# Editing a minibinder against a PEP-CTERM motif protein

The target is a PEP-CTERM motif protein from Betaproteobacteria.

Target sequence: MKDSLRNIAAAVALTVTAAGAAHAASVTVQFPTSAATVVGSVGLIGPTQIGYFWSVARGDLVSQAYPGTGLFGASSLSMDLNVSFNNLSSGDSVNWDVLVNNVDVGDWSWSSADGTGLTNIALSFAPIAGEFSSLALVVKNEVPGGNGSIALGLDTRTTVFNDVPEPATLLLLGLTMAGLAATRRR

Starting binder: RSREELEKEIKELDEILLEADRKYRKFAKNNSSKAAVKEFAKRLNAETLETMARLVAAQQELAAQ

The predicted pose of the binder on its target:
């Protein structure tokens, strides 16, 4: 009887996890484009690169609108980007807030020591009400020393997803695994 | 173009931007006028625009390989 209940609980947990992952709709957008809004000591370099020249300041903003995406209830994103230039002073880092529909959904950091190269921002967050309509990067922190330059661009594509709430899925999976571990103690 | 030629160009363009950044830092440190520093930054942007564009283009070409 206990072995049958363990097998049923494991099957339920796997079903819930798979169902949570299988429903995602998504949209992929370019961020930024030449139509992006910039505020502060940040600018656009060509059509797809963001330049923080010749300083990085808290409140530096790049924001992009996307009309008619058709994606509702956004709850995660993946943004591919290239850090194309990095002359941050040793020991400095920049922390950005990432905004979806002007809601702070998480942050991302890049330091002097991280250099240049291809990277990815992946965030999960509480579902954003309404239709996905904008992305923004906002510098959250004062950069110590008040100087340094960084540029982001190339392959700046963002996929935004509407997924099941991840905390509930992970909690349910965690409880299932704990239950399985408890029955196996013997 | 070969990967080595692109990497060399990227390094050279990066060095030009690093020098420009050092010029900015020196000017900003030595000048208390925010208006003067802002004007210097505008000129430096204009002087380095081509270098920035070439750097991005070289990085894009390298990534396509």
């Amino acid at each position: 009887m206990k072995d049958s209940l363990r097998n049923i609980a494991a099957a339920v947990a796997l079903t819930v996890t798979a169902a949570g992952a299988a429903h995602a709709a998504s949209v992929t957008v370019q961020f930024p484009t030449s139509a992006a809004t910039v505020v502060g000591s940040v600018g656009l370099i060509g059509p797809t690169q963001i330049g923080y020249f010749w300083s990085v300041a808290r409140g530096d903003l790049v924001s992009q609108a996307y009309p008619g995406t058709g994606l509702f209830g956004a709850s995660s994103l993946s943004m591919d980007l290239n850090v194309s230039f990095n002359n941050l002073s040793s020991g400095d880092s920049v922390n950005w807030d990432v905004l979806v529909n002007n809601v702070d959904v998480g942050d991302w950091s890049w330091s002097s020591a991280d250099g240049t190269g291809l990277t990815n921002i992946a965030l999960s967050f509480a579902p954003i009400a309404g239709e996905f309509s904008s992305l923004a990067l906002v510098v959250k922190n004062e950069v110590p020393g008040g100087n340094g330059s960084i540029a982001l661009g190339l392959d700046t594509r963002t996929t935004v997803f509407n997924d099941v709430p991840e905390p509930a899925t992970l909690l349910l999976l965690g409880l299932t695994m704990a239950g399985l571990a408890a029955t196996r103690r013997r | 173009r070969s990967r080595e030629e692109l990497e060399k160009e990227i390094k050279e363009l990066d060095e030009i931007l690093l020098e420009a950044d050092r010029k900015y830092r020196k000017f900003a440190k030595n000048n208390s006028s925010k208006a003067a520093v802002k004007e210097f930054a505008k000129r430096l942007n204009a002087e380095t625009l081509e270098t920035m564009a070439r750097l991005v283009a070289a990085q894009q070409e390298l990534a396509a390989q």

All structures and binding effects here come from computation, and none has been measured.

## Around target Trp54

Step 1 is Ala20→Ile, and predicted binding is reduced. In the starting design, which serves as the reference, Ala20 on the binder's first helix lies against Trp54 in a target loop. The variant cannot be placed reliably on the target, but a branched side chain may be too bulky for the space a methyl group fills.

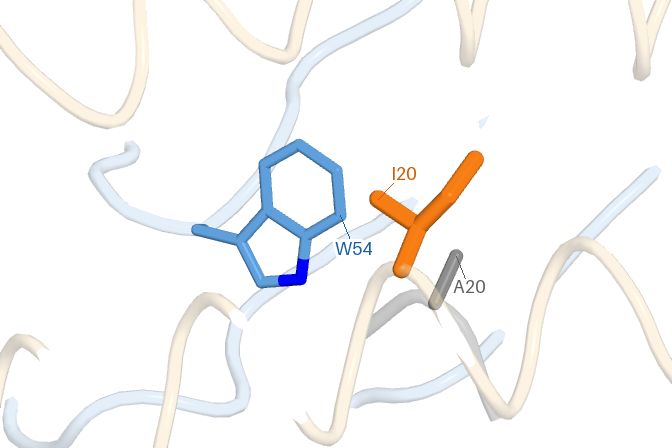
Ala20→Ile beside target Trp54, with the old side chain in gray, the new one in orange and target residues in blue. Only one of the repeated predictions is pictured each time, with dashes for its possible hydrogen bonds; the text counts only contacts that most of the models share.

Step 2, Thr48→Gly, is also predicted to bind worse. Thr48 meets the same target tryptophan from the binder's second helix. The variant's binding mode is uncertain, though glycine offers no side chain for packing and tends to loosen helices.

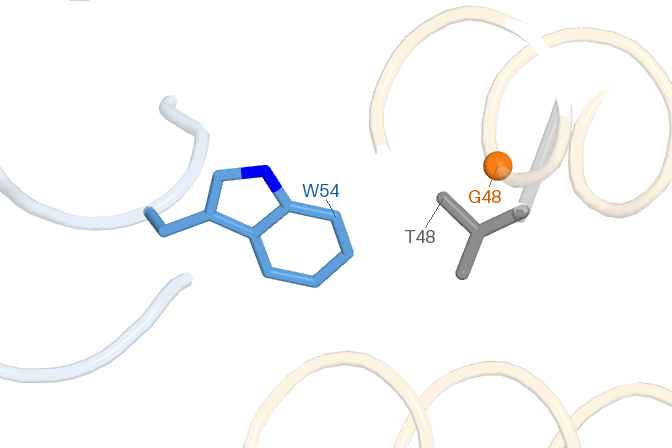
Thr48→Gly beside target Trp54.

## Target Phe85 and the Phe53–Trp54 loop

Step 3 combines Asp14→Tyr/Asn45→Gln and comes out far ahead in the prediction. On the first helix, Asp14 only rests against target Phe85. Tyrosine keeps that contact, reaches target Thr116 and hydrogen-bonds to the backbone of target Asn86. On the second helix, Gln45 gives up the asparagine's hydrogen bond to target Trp54 and leans on target Phe53, while binder Met52 picks up target Ala151. An aromatic ring plausibly suits Phe85 better than a carboxylate does, but this step cannot separate the two edits. Both are carried into the new reference.

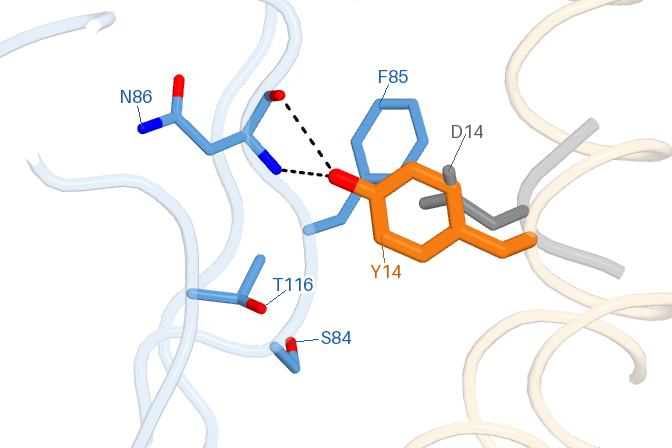
Asp14→Tyr with target Ser84, Phe85, Asn86 and Thr116.

In step 4, Ala20→Asp/Leu55→Asn is predicted to be very damaging. Binder Ala20 and Leu55 sit against target Trp54 and Phe85, respectively, and no dependable complex emerges once they change. Each edit puts a polar group against an aromatic surface, where shedding water is probably costly, so either could be responsible.

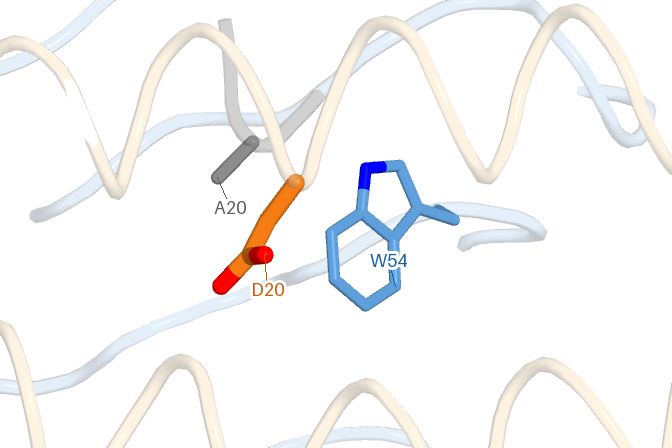
Ala20→Asp beside target Trp54.

Step 5, Leu17→Lys/Met52→Leu, is expected to be a much weaker binder. In the reference, binder Leu17 touches target Trp54 and Phe85, and binder Met52 spans target Ile45, Phe53, Phe85 and Ala151. The variant's placement is unresolved. Lysine may bring a charge into this hydrophobic center, or leucine may lack methionine's reach.

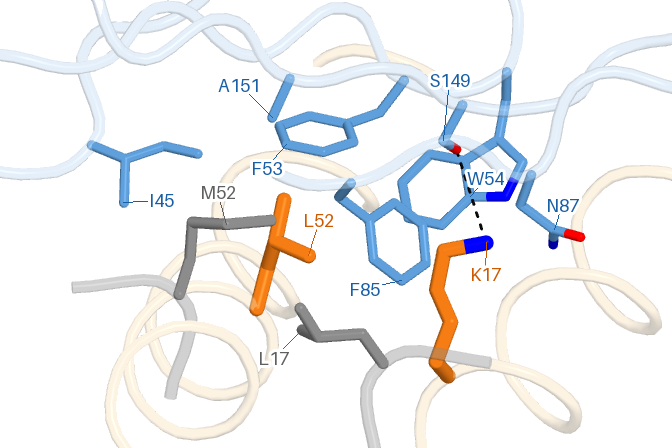
Met52→Leu and Leu17→Lys among target Ile45, Phe53, Trp54, Phe85 and Ala151.

With Tyr14→Leu, step 6 falls behind the reference in the prediction. Leucine still covers target Phe85 but loses target Thr116 and the bond to the Asn86 backbone. Binder Gln59 also loses its hydrogen bond to target Asn82, and new contacts from binder Tyr24 and Gln45 evidently do not compensate. Hydrophobicity alone seems insufficient at position 14, where tyrosine adds length and a hydroxyl.

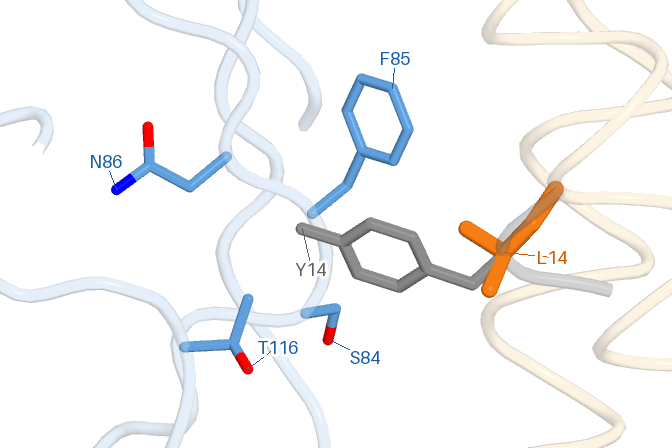
Tyr14→Leu with target Phe85, Asn86 and Thr116.

Step 7 makes Thr48→Met, and predicted binding is sharply reduced. Methionine lies on target Trp54 just as threonine does. Nearby, binder Asp21 gains a hydrogen bond to Trp54 and stops packing against target Asn87. These shifts hardly explain so large an effect, but together with the glycine result they suggest that position 48 needs a compact side chain.

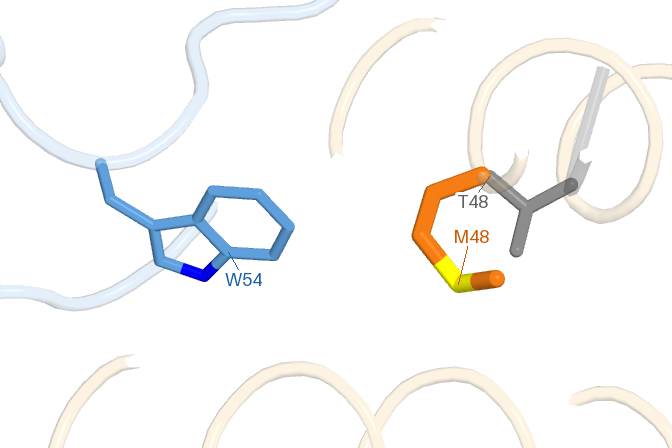
Thr48→Met beside target Trp54.

Step 8, Leu44→Ala/Gln59→Met, is predicted to bind far worse. Binder Ala44 still touches target Trp54, with less surface to offer than leucine. Binder Met59 stays against target Ser84 but cannot reproduce glutamine's hydrogen bonds to target Asn82 and the Ser84 backbone. Thinner packing and lost polar pairing may both contribute.

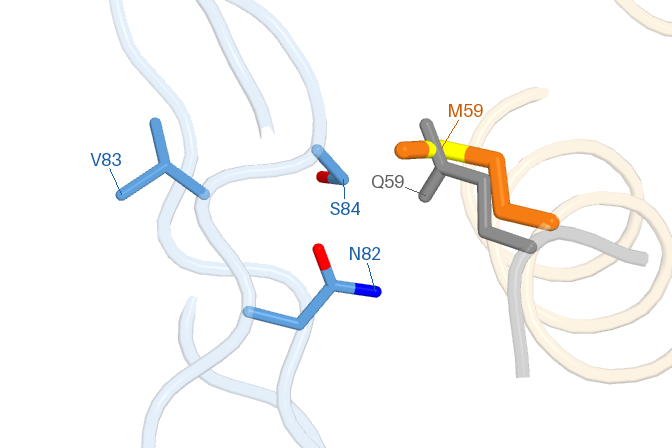
Gln59→Met with target Asn82, Val83 and Ser84.

Step 9 repeats Ala20→Ile on the current reference, and the variant is expected to be a much weaker binder. This time the complex can be modelled, with isoleucine against target Trp54 in alanine's place. The contacts reveal no cause, although every replacement tried here fits the idea that the tryptophan needs a small neighbor.

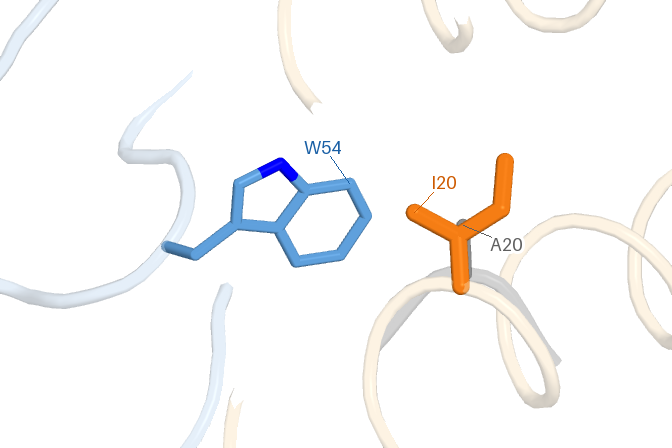
Ala20→Ile beside target Trp54.

In step 10, Tyr14→Ala/Ala41→Ser comes out far behind in the prediction, with no trustworthy placement on the target. Alanine removes the side chain that links target Phe85, Thr116 and Asn86, whereas binder Ala41 only grazes target Trp54. Given step 6, losing the tyrosine is the likelier cause, though the serine is not tested alone.

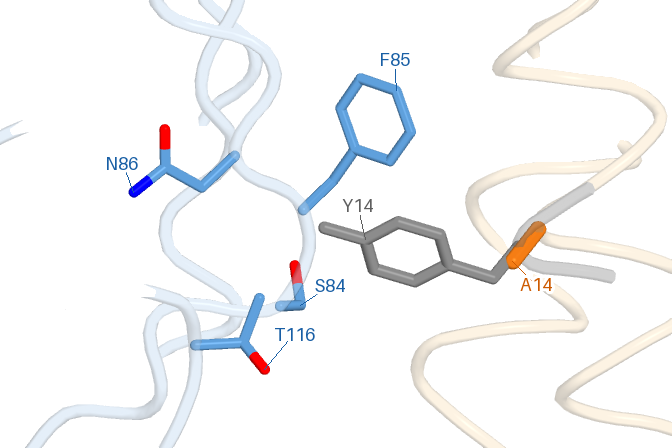
Tyr14→Ala with target Phe85, Asn86 and Thr116.

## The polar patch at target Asn82 and Asp155, and the neighboring aromatic surface

Step 11, Val56→Asn, is expected to be a much stronger binder. On the second helix, Val56 merely rests against target Gln49. Asparagine keeps that contact, adds target Ser84 and hydrogen-bonds to target Asn82 and Asp155. Its amide can both donate and accept, which probably suits a polar patch that valine leaves unpaired.

The surroundings adjust as well. Binder Met52 trades target Phe85 and Ala151 for Trp54 and bonds through its backbone to target Gln49. Binder Ala63 reaches target Leu118, while binder Gln45 draws back from target Phe53. Asn56 joins the reference.

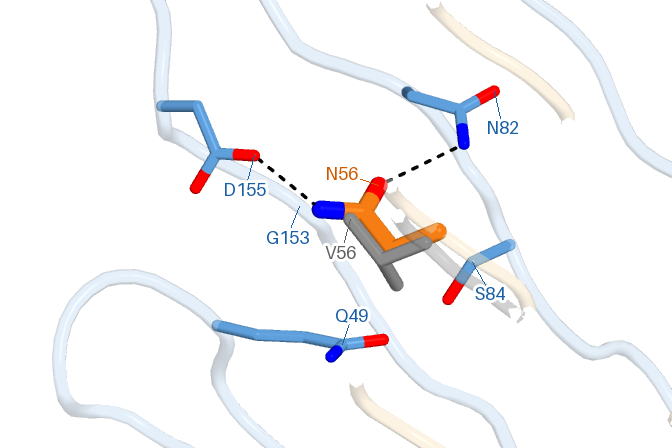
Val56→Asn with target Gln49, Asn82, Ser84 and Asp155.

Step 12 brings Leu17→Trp/Gln45→Arg, which is predicted to be severely damaging. Binder Leu17 sits on target Phe85, and binder Gln45 only brushes target Gly43, Phe53 and Trp54. The variant has no clear binding mode. Tryptophan may overcrowd the center, or the long, charged arginine may fit poorly beside the aromatic loop.

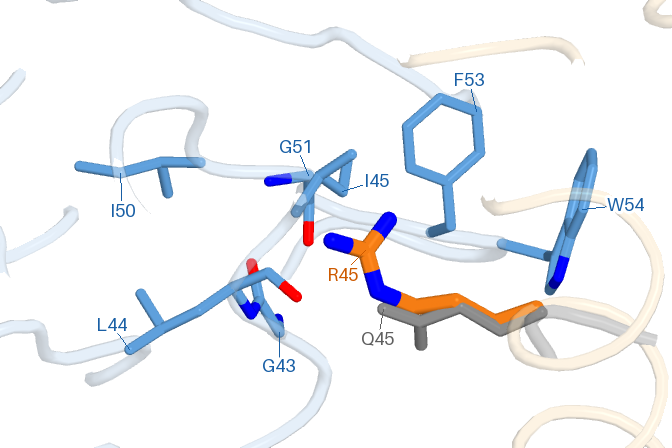
Gln45→Arg near target Gly43, Phe53 and Trp54, with the variant overlaid on the earlier design's pose.

After Asn56→His in step 13, predicted binding is essentially unchanged. Histidine preserves the hydrogen bonds to target Asn82 and Asp155, and its ring lies against both, as well as target Gln49 and Gly153. The contact with target Ser84 goes, along with binder Met52's backbone bond and binder Gln60's packing on Asp155. Polar pairing appears to matter more than exact shape here. The reference keeps Asn56.

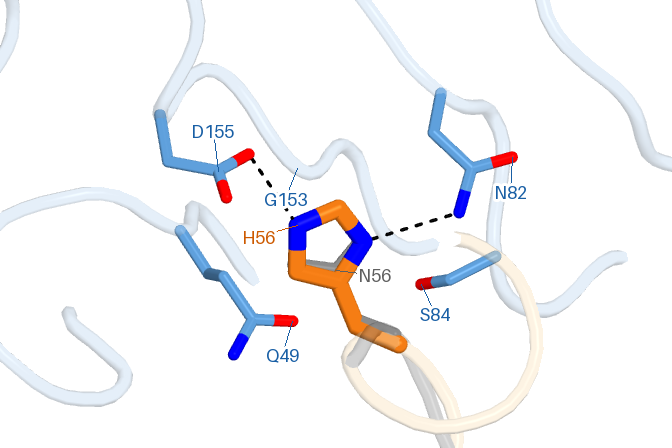
Asn56→His with target Gln49, Asn82, Gly153 and Asp155.

Step 14, Met52→Phe, is predicted to be tolerated, with no clear gain. The ring retains target Ile45, Phe53 and Trp54 and extends to Phe85 and Ala151, and binder Gln45 returns to Phe53. In exchange, the backbone bond to target Gln49 disappears, binder Leu55 leaves Phe85 and binder Gln60 no longer packs on target Asp155. The gains and losses may simply cancel, and Met52 stays.

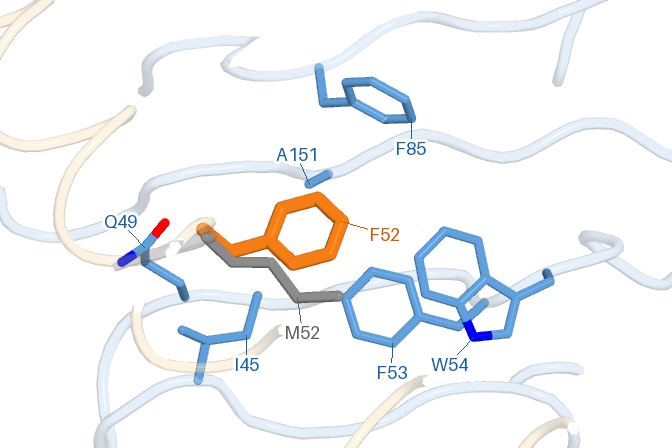
Met52→Phe among target Ile45, Phe53, Trp54, Phe85 and Ala151.

Step 15, Leu18→Gln/Asn56→Val, is predicted to bind much worse. Binder Gln18 keeps leucine's contact with target Phe85 and swaps packing on target Asn87 for a hydrogen bond. Val56 touches only target Gln49, forfeiting Ser84, Asn82 and Asp155. Binder Gln60 lets go of Asp155 too, and Met52 loses its backbone bond. Undoing step 11 could account for the decline, so the effect of Gln18 remains unknown.

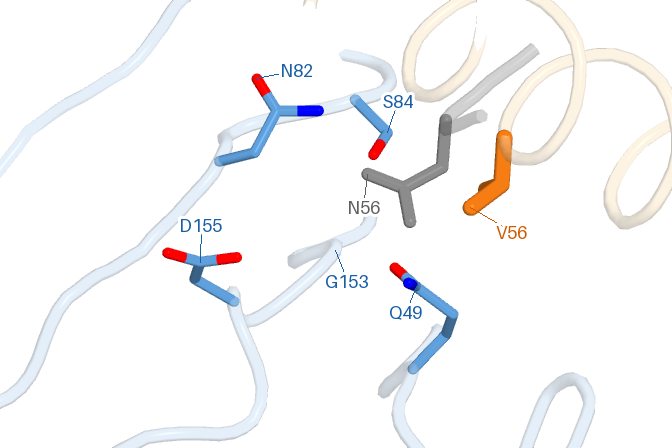
Asn56→Val with target Gln49, Asn82, Ser84 and Asp155.

Step 16 reverts Gln45→Asn and comes out about level in the prediction. Asparagine restores its hydrogen bond to target Trp54, but the binder Ala41 backbone loses its own bond to that residue, and binder Gln60 separates from target Asp155. Either amide seems to serve, which points to Tyr14 as the main source of the gain in step 3. Gln45 remains in the reference.

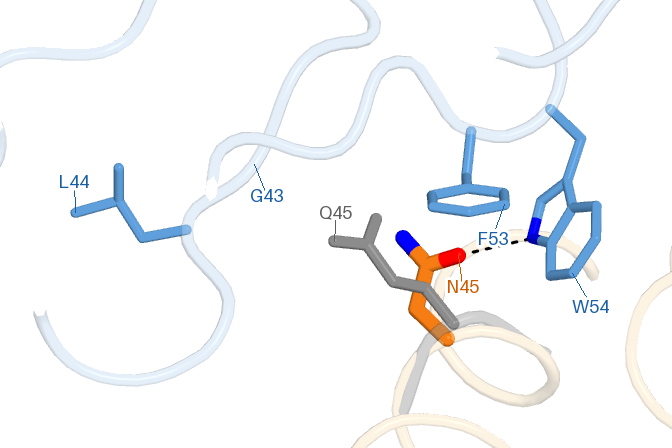
Gln45→Asn near target Gly43, Phe53 and Trp54.

In step 17, Ala41→Asp/Met52→Tyr leaves predicted binding about the same. Binder Ala41 bonds to target Trp54 through its backbone, and Asp41 both hydrogen-bonds to it and packs against it. Tyr52 keeps target Ile45 and Phe53 and adds Phe85 and Ala151, but loses Trp54 and the backbone bond to Gln49. Binder Gln45 regains Phe53, while binder Gln60 stops packing on target Asp155. The pattern resembles step 14, although the two edits could be offsetting each other. Neither is kept.

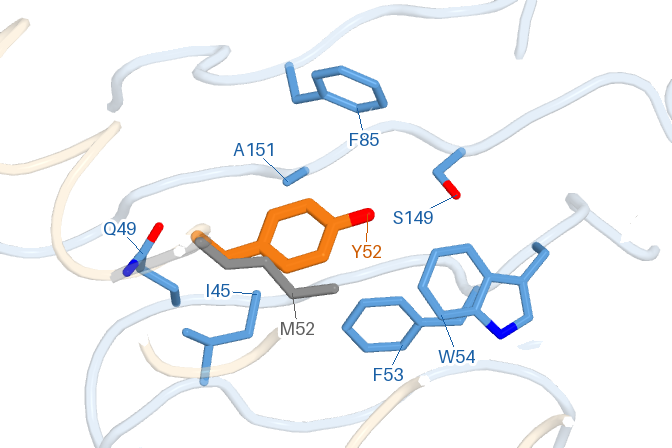
Met52→Tyr among target Ile45, Phe53, Trp54, Phe85 and Ala151.

## What the target wants from a binder

The best design is the one from step 11, carrying Asp14→Tyr/Asn45→Gln/Val56→Asn. Its interface is modelled with confidence, and it is predicted to bind far better than the starting design.

Final binder: RSREELEKEIKELYEILLEADRKYRKFAKNNSSKAAVKEFAKRLQAETLETMARLNAAQQELAAQ

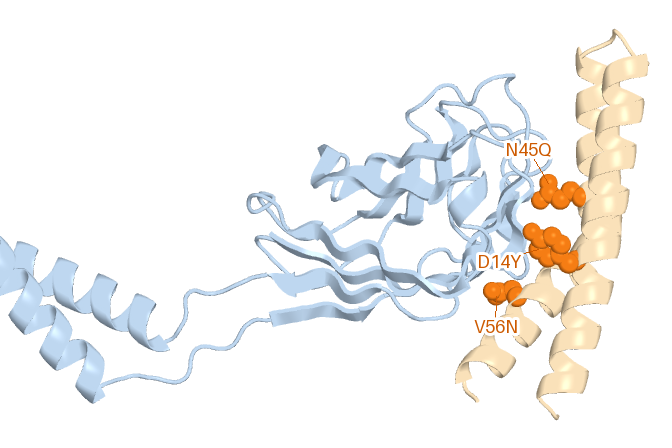
The final complex, with the target in pale blue, the binder in pale orange and the side chains that differ from the start as orange spheres.

The predictions favor close, mostly nonpolar packing around target Trp54 and Phe85. Binder Ala20, Tyr24, Leu44 and Thr48 surround the tryptophan, with a small residue preferred at 20 and a compact one, though not glycine, at 48. Binder Leu17, Leu18 and Leu55 cover the phenylalanine. Position 14 does best with tyrosine, which also reaches target Thr116 and the Asn86 backbone. Between the aromatic patches, position 52 accepts methionine or an aromatic ring, and peripheral position 45 takes either amide.

Against target Asn82 and Asp155, the predictions favor a hydrogen-bonding side chain at binder position 56, either asparagine or histidine. Binder Gln59 and Gln60 extend that network, and binder Asp21 pairs with target Asn87 and Ser149.

The predictions argue against extra bulk at 20 or 48, replacing Tyr14 with a smaller aliphatic residue, and leaving valine at 56. Polar or oversized replacements for the central leucines, and removal of the Gln59 amide, also look risky, though that evidence comes only from paired edits.